The target is a Tsi6 domain-containing protein from Vibrio.

Target sequence: MLKNLLVDQIKYTIKLLDDKYKRSGEVIILEYTNMYKEVLASIENDDSNDSVKMKALRLLNLTRGYMESSSDYQQKFLDEMYKTEKLIRSF

Starting minibinder: MDKEIEKALKNILKALKKIAPDVEGKNLVYLGDSEEGPEVYLKKAKKQFKKAKKNPKTARKDAHRGLLYLAQYYVLLAKEKGEEEEVLKLD

Predicted starting complex, target first:
Amino acid sequence: MLKNLLVDQIKYTIKLLDDKYKRSGEVIILEYTNMYKEVLASIENDDSNDSVKMKALRLLNLTRGYMESSSDYQQKFLDEMYKTEKLIRSF
Amino acid sequence: MDKEIEKALKNILKALKKIAPDVEGKNLVYLGDSEEGPEVYLKKAKKQFKKAKKNPKTARKDAHRGLLYLAQYYVLLAKEKGEEEEVLKLD
Repeated sequence: MLKNLLVDQIKYTIKLLDDKYKRSGEVIILEYTNMYKEVLASIENDDSNDSVKMKALRLLNLTRGYMESSSDYQQKFLDEMYKTEKLIRSF
Repeated sequence: MDKEIEKALKNILKALKKIAPDVEGKNLVYLGDSEEGPEVYLKKAKKQFKKAKKNPKTARKDAHRGLLYLAQYYVLLAKEKGEEEEVLKLD
């Protein structure tokens, strides 16, 4: 089901964001990681699908947001953030 | 691809390469998943470029943001014409 795909994608993206933060220390990466974790926690708390979707919508445009603050666009975590955003738009 | 859209995106890529030298067409595609109409992003781009002209200390950051909004506008136009795959080929 799409919710399970979203959970798996969010978890994988968090892993890549954690790895990026360890290398770069960028505050924006920590902020994105926390936002992703909030959606995951909402799902794990059995929040309603509407409530989860409302929180997940906050993850939209984070890929664009990083591109505004970076000179390095060829990064795996960006690819996975984009995939996460596509899954959210499919709900 | 529509000649006007292609010309605009190539010019935007050229400008973006001065900021992020590794930018490719796929990064422009990352901007193209939106539930807003393309005209929203054209307006946002114009606002950012106006801000850049008025504020020398933030002009570079404002112009960067403006370029990303403008790219988003043209990628969404390309998607409306079924030409998103052609955007991926830009370099």

All structures and effects described here are computed predictions, and none has been verified by measurement.

## Round 1: position 24

Would p.Glu24Arg be a gain or a loss for binding to the target? A predicted gain. In a binder loop, Glu24 only grazes target Gln74, whereas the longer arginine rests against it. The extra reach may help, as may removing a negative charge from a loop that runs near target Asp72. This variant becomes the parent sequence, the best design so far, on which new mutations are made and judged.

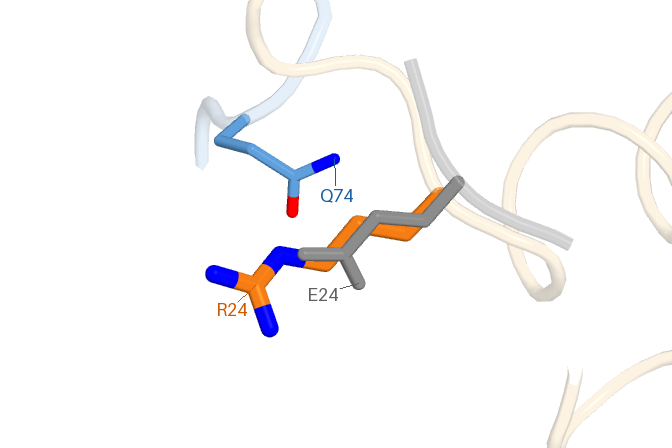
p.Glu24Arg beside target Gln74, with the old side chain in gray, the new one in orange and the target in blue. Only one of the repeated predictions is pictured each time, with dashes for its possible hydrogen bonds; the discussion ignores those that don't recur across predictions.

## Round 2: position 26

What does p.Lys26Glu mean for binding? Essentially unaltered binding is predicted. On binder helix 2, Lys26 hydrogen-bonds to target Gln74 and forms a salt bridge with target Asp79. Glutamate keeps the hydrogen bond but loses the bridge, while binder Tyr30 gains contact with target Leu78. The bridge may be worth little, or the new contact may offset its loss. The parent sequence keeps Lys26.

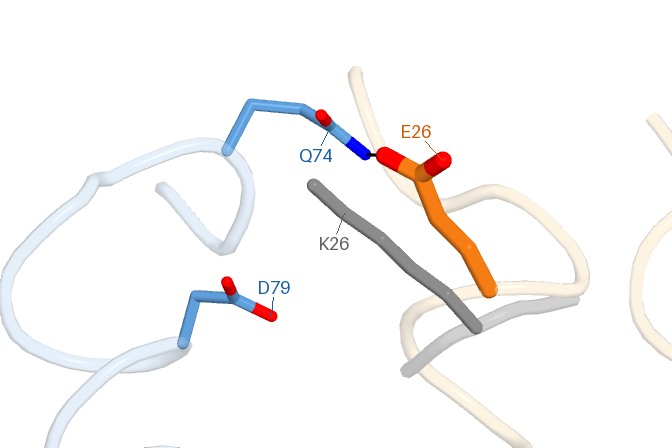
p.Lys26Glu with target Gln74 and Asp79.

## Round 3: positions 20 and 68

Does p.Ala20Thr + p.Leu68Glu gain or lose affinity? It loses a great deal of predicted affinity. The binder's loop residue Ala20 nestles against target Ser71 and Tyr73, which threonine hardly reaches. On binder helix 4, Leu68 lies against target Met67 and Glu68, but its replacement hydrogen-bonds to target Ser71 and Tyr73 instead. Trading hydrophobic packing for a charge near an acidic residue could be costly, though either mutation may be responsible. Neither is kept.

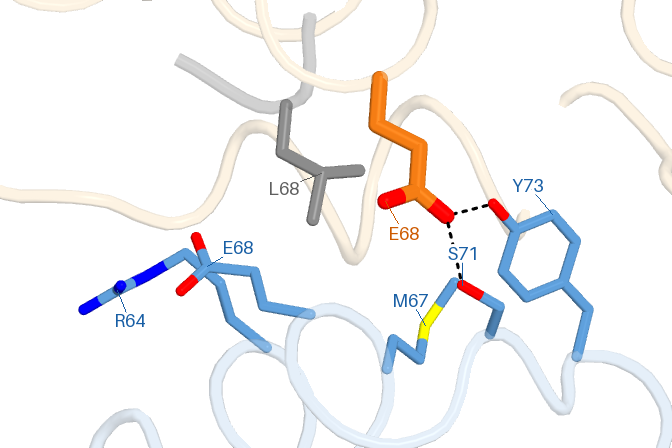
p.Leu68Glu with target Arg64, Met67, Glu68, Ser71 and Tyr73.

## Round 4: positions 24 and 69

If the budget covers only variants that improve binding, does p.Arg24Tyr + p.Tyr69Lys qualify? It doesn't; predicted binding falls steeply. In the parent sequence, loop residue Arg24 contacts target Gln74, and Tyr69 on helix 4 leans on target Arg64. The variant cannot be placed reliably on the target, so its contacts are unknown. Lysine might repel that target arginine, but its effect cannot be separated from the loop mutation's. Both are dropped.

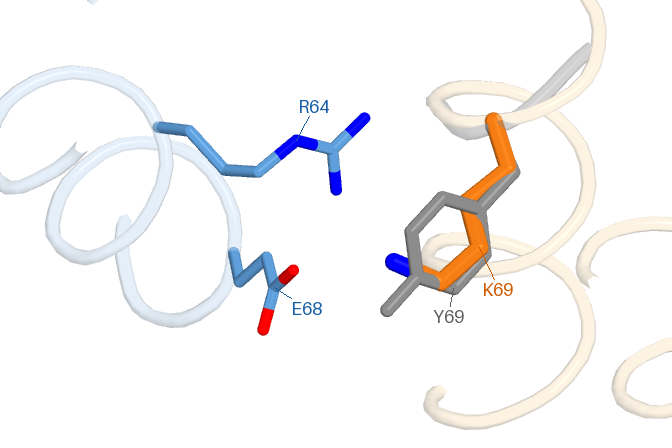
p.Tyr69Lys, overlaid on the parent sequence's pose, with target Arg64 and Glu68.

## Round 5: position 69

Would p.Tyr69Phe be a gain or a loss? Neither, by prediction. Phenylalanine lacks the hydroxyl but still lies against target Arg64, and binder Tyr30 picks up target Leu78. An aromatic ring appears sufficient for this contact. With no clear improvement, Tyr69 stays.

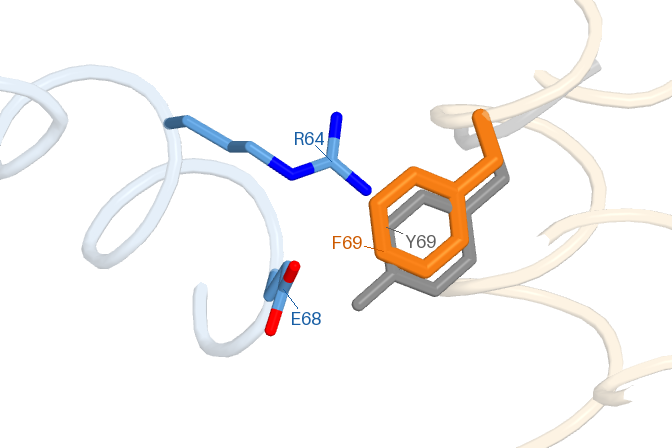
p.Tyr69Phe with target Arg64 and Glu68.

## Round 6: position 31

What is the consequence of p.Leu31Tyr? Greatly reduced binding is predicted. Leu31, on binder helix 2, fits against target Arg64 and Met67. Tyrosine keeps those partners and adds a hydrogen bond to target Glu68. However, binder Tyr30 loses target Met67, and binder His64 loses both its hydrogen bond to that residue's backbone and its contact with target Glu68. The larger ring probably displaces its neighbours, costing more than the new bond earns. Leu31 stays.

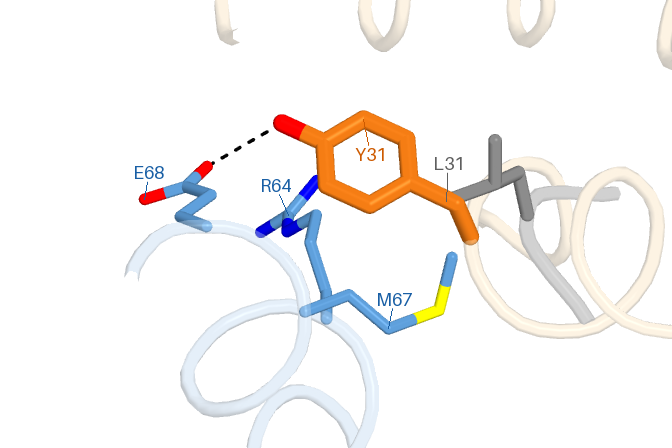
p.Leu31Tyr with target Arg64, Met67 and Glu68.

## Round 7: positions 30 and 31

Does p.Tyr30His + p.Leu31Val gain or lose affinity? It is expected to lose affinity. On binder helix 2, Tyr30 spans target Thr63, Met67, Asp79 and Tyr82, hydrogen-bonding to Asp79. Histidine preserves most of this but exchanges Met67 for Leu78, and valine, like Leu31, reaches target Arg64 and Met67. The binder loop around Asp22 also shifts toward target Gln75. The smaller side chains may fill the surface less well, though their separate effects are unknown. Neither is carried forward.

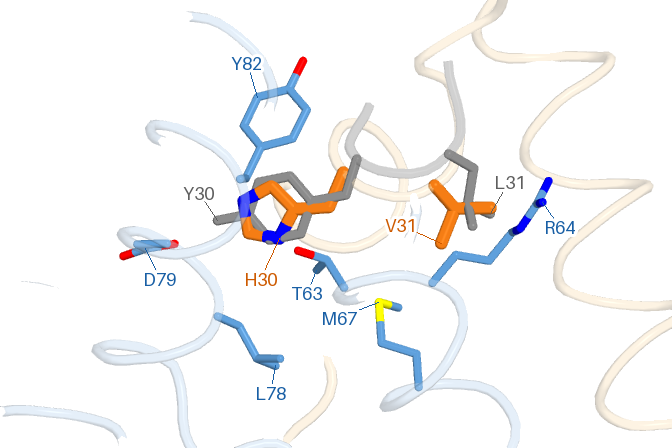
p.Tyr30His + p.Leu31Val with target Thr63, Arg64, Met67, Leu78, Asp79 and Tyr82.

## Round 8: position 21

With room only for improved binders, does p.Pro21Val qualify? It doesn't; modelled binding drops sharply. Binder Pro21 merely brushes target Ser71, yet with valine no dependable bound arrangement emerges. So faint a contact does not explain the loss. Proline restricts the backbone and may hold this loop in a shape its neighbours need. It remains in the parent sequence.

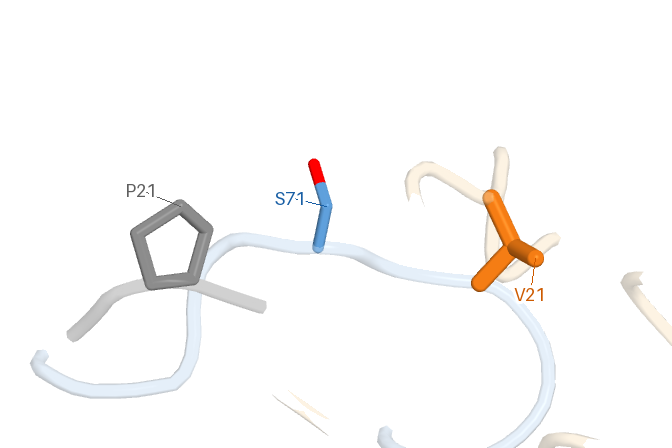
p.Pro21Val, overlaid on the parent sequence's pose, with target Ser71.

## Round 9: positions 23 and 35

Would p.Val23Gln + p.Glu35Gln be a gain or a loss? A large predicted loss. Both sit in binder loops, where Val23 presses against target Tyr73 and Glu35 forms a salt bridge with target Arg89. The variant's placement is too uncertain to give contacts. One mutation makes a hydrophobic side chain polar and the other removes a paired charge, so either could do harm. Both are discarded.

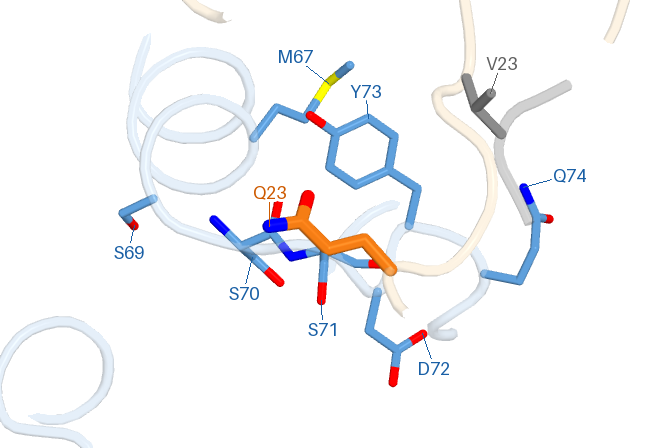
p.Val23Gln, overlaid on the parent sequence's pose, with target Met67 and Ser69 through Gln74.

## Round 10: positions 20 and 26

How does p.Ala20Ser + p.Lys26Val affect binding? Computed binding is much reduced. Serine keeps alanine's contacts with target Ser71 and Tyr73 and adds a hydrogen bond to the Ser71 backbone. Valine gives up lysine's links to target Gln74 and Asp79 and finds no lasting partner, while binder Asp22 loses target Asp72 and Tyr73. Since glutamate is tolerated at position 26, the missing salt bridge alone seems an unlikely cause. Valine's poor fit to helices or serine's effect on the loop may matter more. Neither is kept.

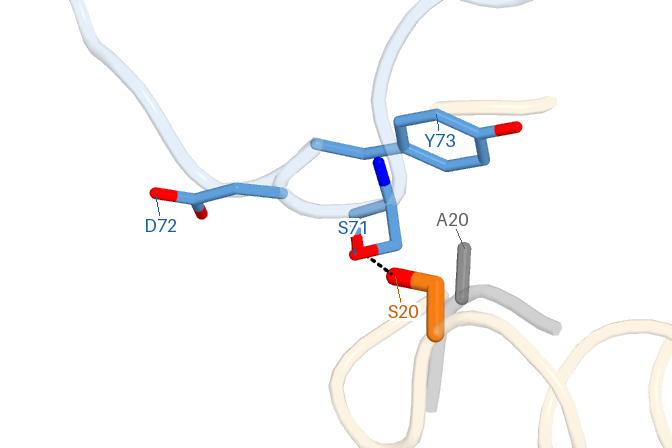
p.Ala20Ser with target Ser71, Asp72 and Tyr73.

## Round 11: positions 4 and 25

Does p.Glu4Lys + p.Gly25Ala gain or lose affinity? It gains a great deal of predicted affinity. Neither position 4 on binder helix 1 nor position 25 on helix 2 contacts the target consistently, before or after. Other contacts shift, however: the backbone of binder Asp22 hydrogen-bonds to target Gln75 instead of Gln74, binder Arg24 settles against Gln75, and binder Asn27 meets target Met67.

Alanine favors helices more than glycine does and may steady helix 2, while lysine makes the binder's net charge more positive. Neither is tested alone, so the credit belongs to the pair. Both join Arg24 in the new parent sequence.

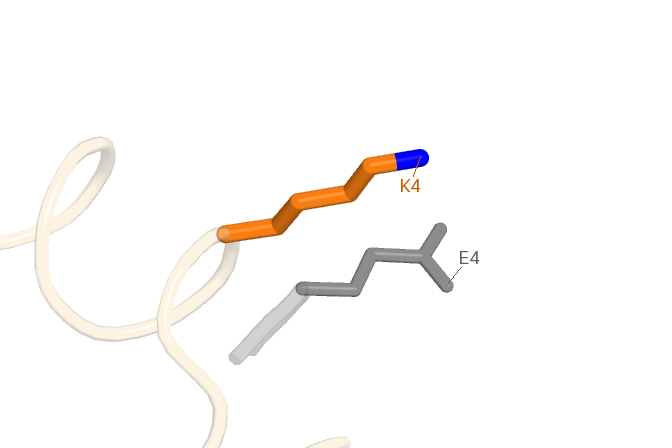
p.Glu4Lys, with no target residue near enough to be drawn.

## Round 12: position 30

If only stronger binders are worth making, does p.Tyr30Lys qualify? It doesn't; predicted binding is far weaker. Binder Tyr30 now covers target Thr63, Leu78, Asp79 and Tyr82 and hydrogen-bonds to Asp79. Lysine touches Tyr82 and forms a salt bridge with Asp79, but binder Lys26 loses its own bridge to that residue. A relocated charge pair seems a poor substitute for the ring's broad packing. Tyr30 stays.

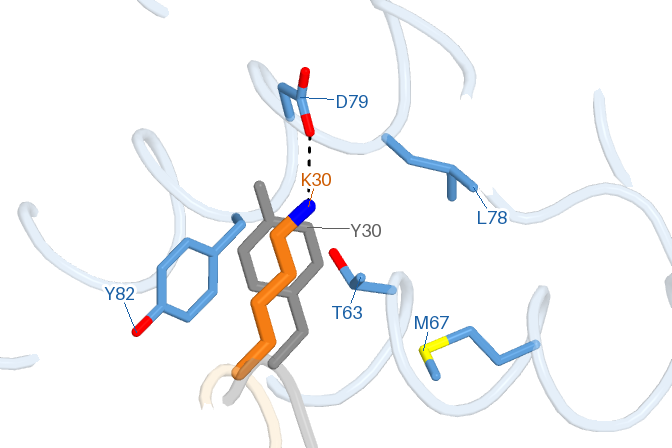
p.Tyr30Lys with target Thr63, Met67, Leu78, Asp79 and Tyr82.

## Round 13: positions 20 and 64

Would p.Ala20Asp + p.His64Arg be a gain or a loss? A heavy loss is predicted. Aspartate retains alanine's contacts and adds a hydrogen bond to target Tyr73. On binder helix 4, His64 hydrogen-bonds to target Tyr73 and the Met67 backbone; arginine does the same and also bonds to the backbone of target Glu68 and Ser70. Meanwhile, binder Asp22 loses its hold on target Tyr73 and Gln75. Crowding, or the cost of stripping water from either new charge, may outweigh the added bonds. Both mutations are dropped.

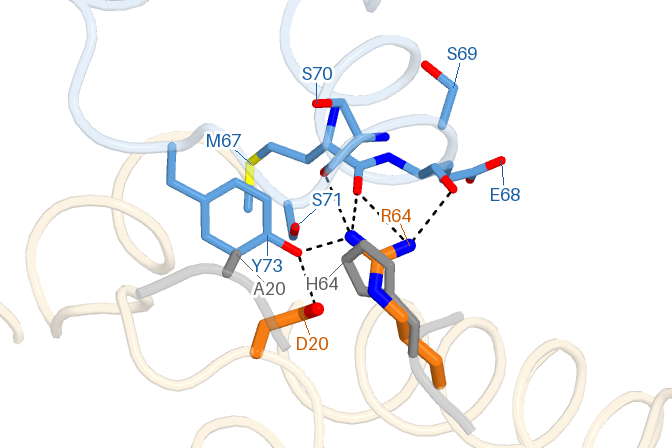
p.Ala20Asp + p.His64Arg with target Met67 through Ser71, and Tyr73.

## Round 14: position 24

What does p.Arg24Lys do to binding? It is predicted to reduce it greatly. Binder Arg24 lies against target Gln75, whereas lysine contacts Gln74. Binder Asp22 and Asn27 lose their hydrogen bonds to Gln75, and Asn27 also leaves target Met67. Positive charge alone is apparently insufficient, and arginine's broad, flat tip may support the arrangement around Gln75. The parent sequence keeps Arg24.

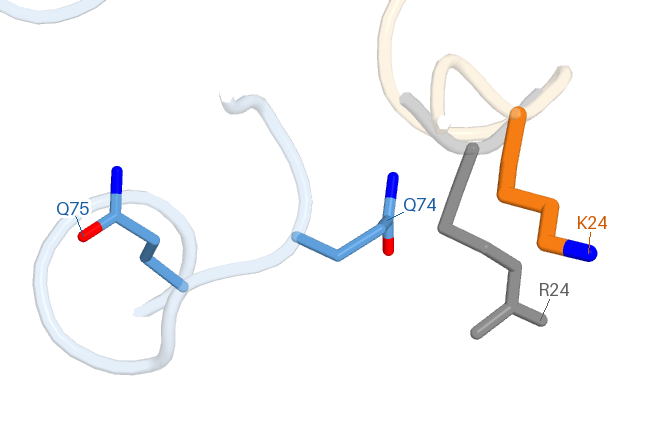
p.Arg24Lys with target Gln74 and Gln75.

## Round 15: position 36

Does p.Glu36Leu gain or lose affinity? Neither; computed affinity is about the same. This binder loop position has no persistent target contact with either side chain, which probably explains why such different chemistry matters so little. The mutation is not adopted.

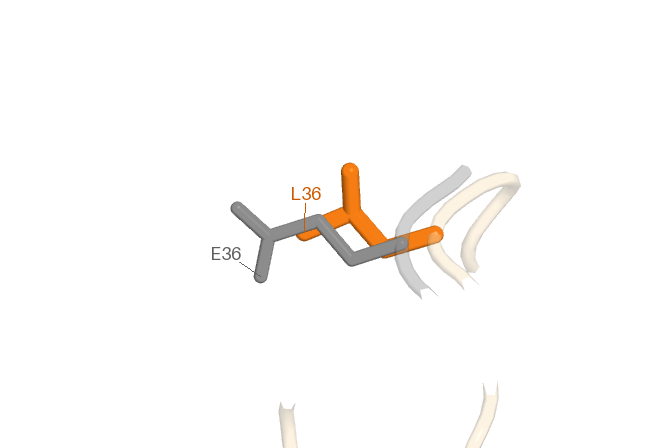
p.Glu36Leu, with no target residue close enough to show.

## Round 16: position 33

On a budget reserved for improvements, does p.Asp33Glu qualify? It doesn't; predicted binding is roughly flat. In this binder loop, either acid lies against target Tyr82 and Arg89, hydrogen-bonding to the first and forming a salt bridge with the second. The loop seems to absorb the extra length without benefit, and Asp33 stays.

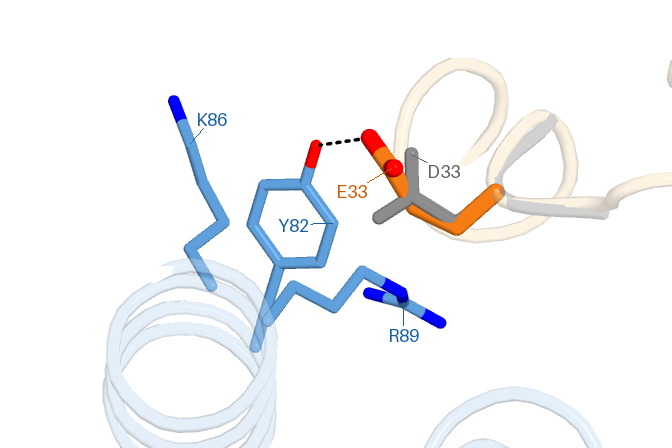
p.Asp33Glu with target Tyr82, Lys86 and Arg89.

## What the predictions favor

The best design is p.Glu4Lys + p.Glu24Arg + p.Gly25Ala. It is predicted to bind far better than the starting minibinder, and its interface is modelled with confidence.

Final sequence: MDKKIEKALKNILKALKKIAPDVRAKNLVYLGDSEEGPEVYLKKAKKQFKKAKKNPKTARKDAHRGLLYLAQYYVLLAKEKGEEEEVLKLD

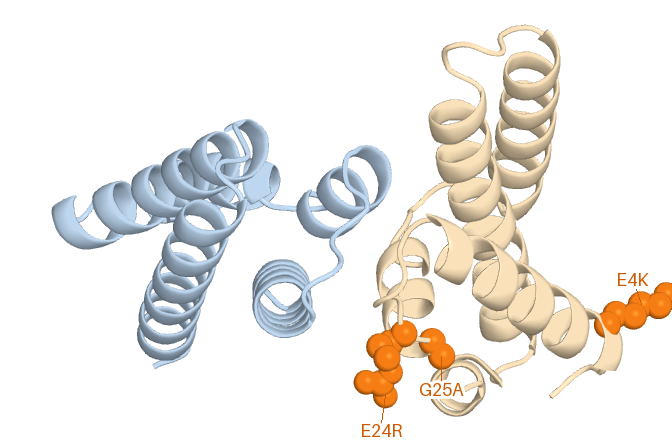
The final complex, with the target in pale blue, the binder in pale orange and the side chains that differ from the start as orange spheres.

On binder helix 2, the predictions favor a broad aromatic side chain, Tyr30, across target Thr63, Leu78, Asp79 and Tyr82, and a medium hydrophobic one, Leu31, against target Arg64 and Met67. Polar Asn27 links target Met67 and Gln75. On helix 4, they favor keeping hydrogen-bonding His64 and hydrophobic Leu68 by target Met67, although both are changed only in paired mutations. Either tyrosine or phenylalanine at binder position 69 suits target Arg64, and either acid at position 33 suits target Arg89.

Facing target Ser71 through Gln75, the preferred binder loop has small Ala20, rigid Pro21, hydrophobic Val23 and Arg24, with the clearest evidence for the proline and arginine. Lys4 and Ala25 help as a pair without steady contacts of their own, while position 26 tolerates glutamate and position 36 tolerates leucine.

The predictions argue against lysine at binder positions 24 or 30, a bulky ring at 31 and valine at 21. More generally, they disfavor adding a hydrogen bond or salt bridge at the expense of existing packing or the fit of the loop.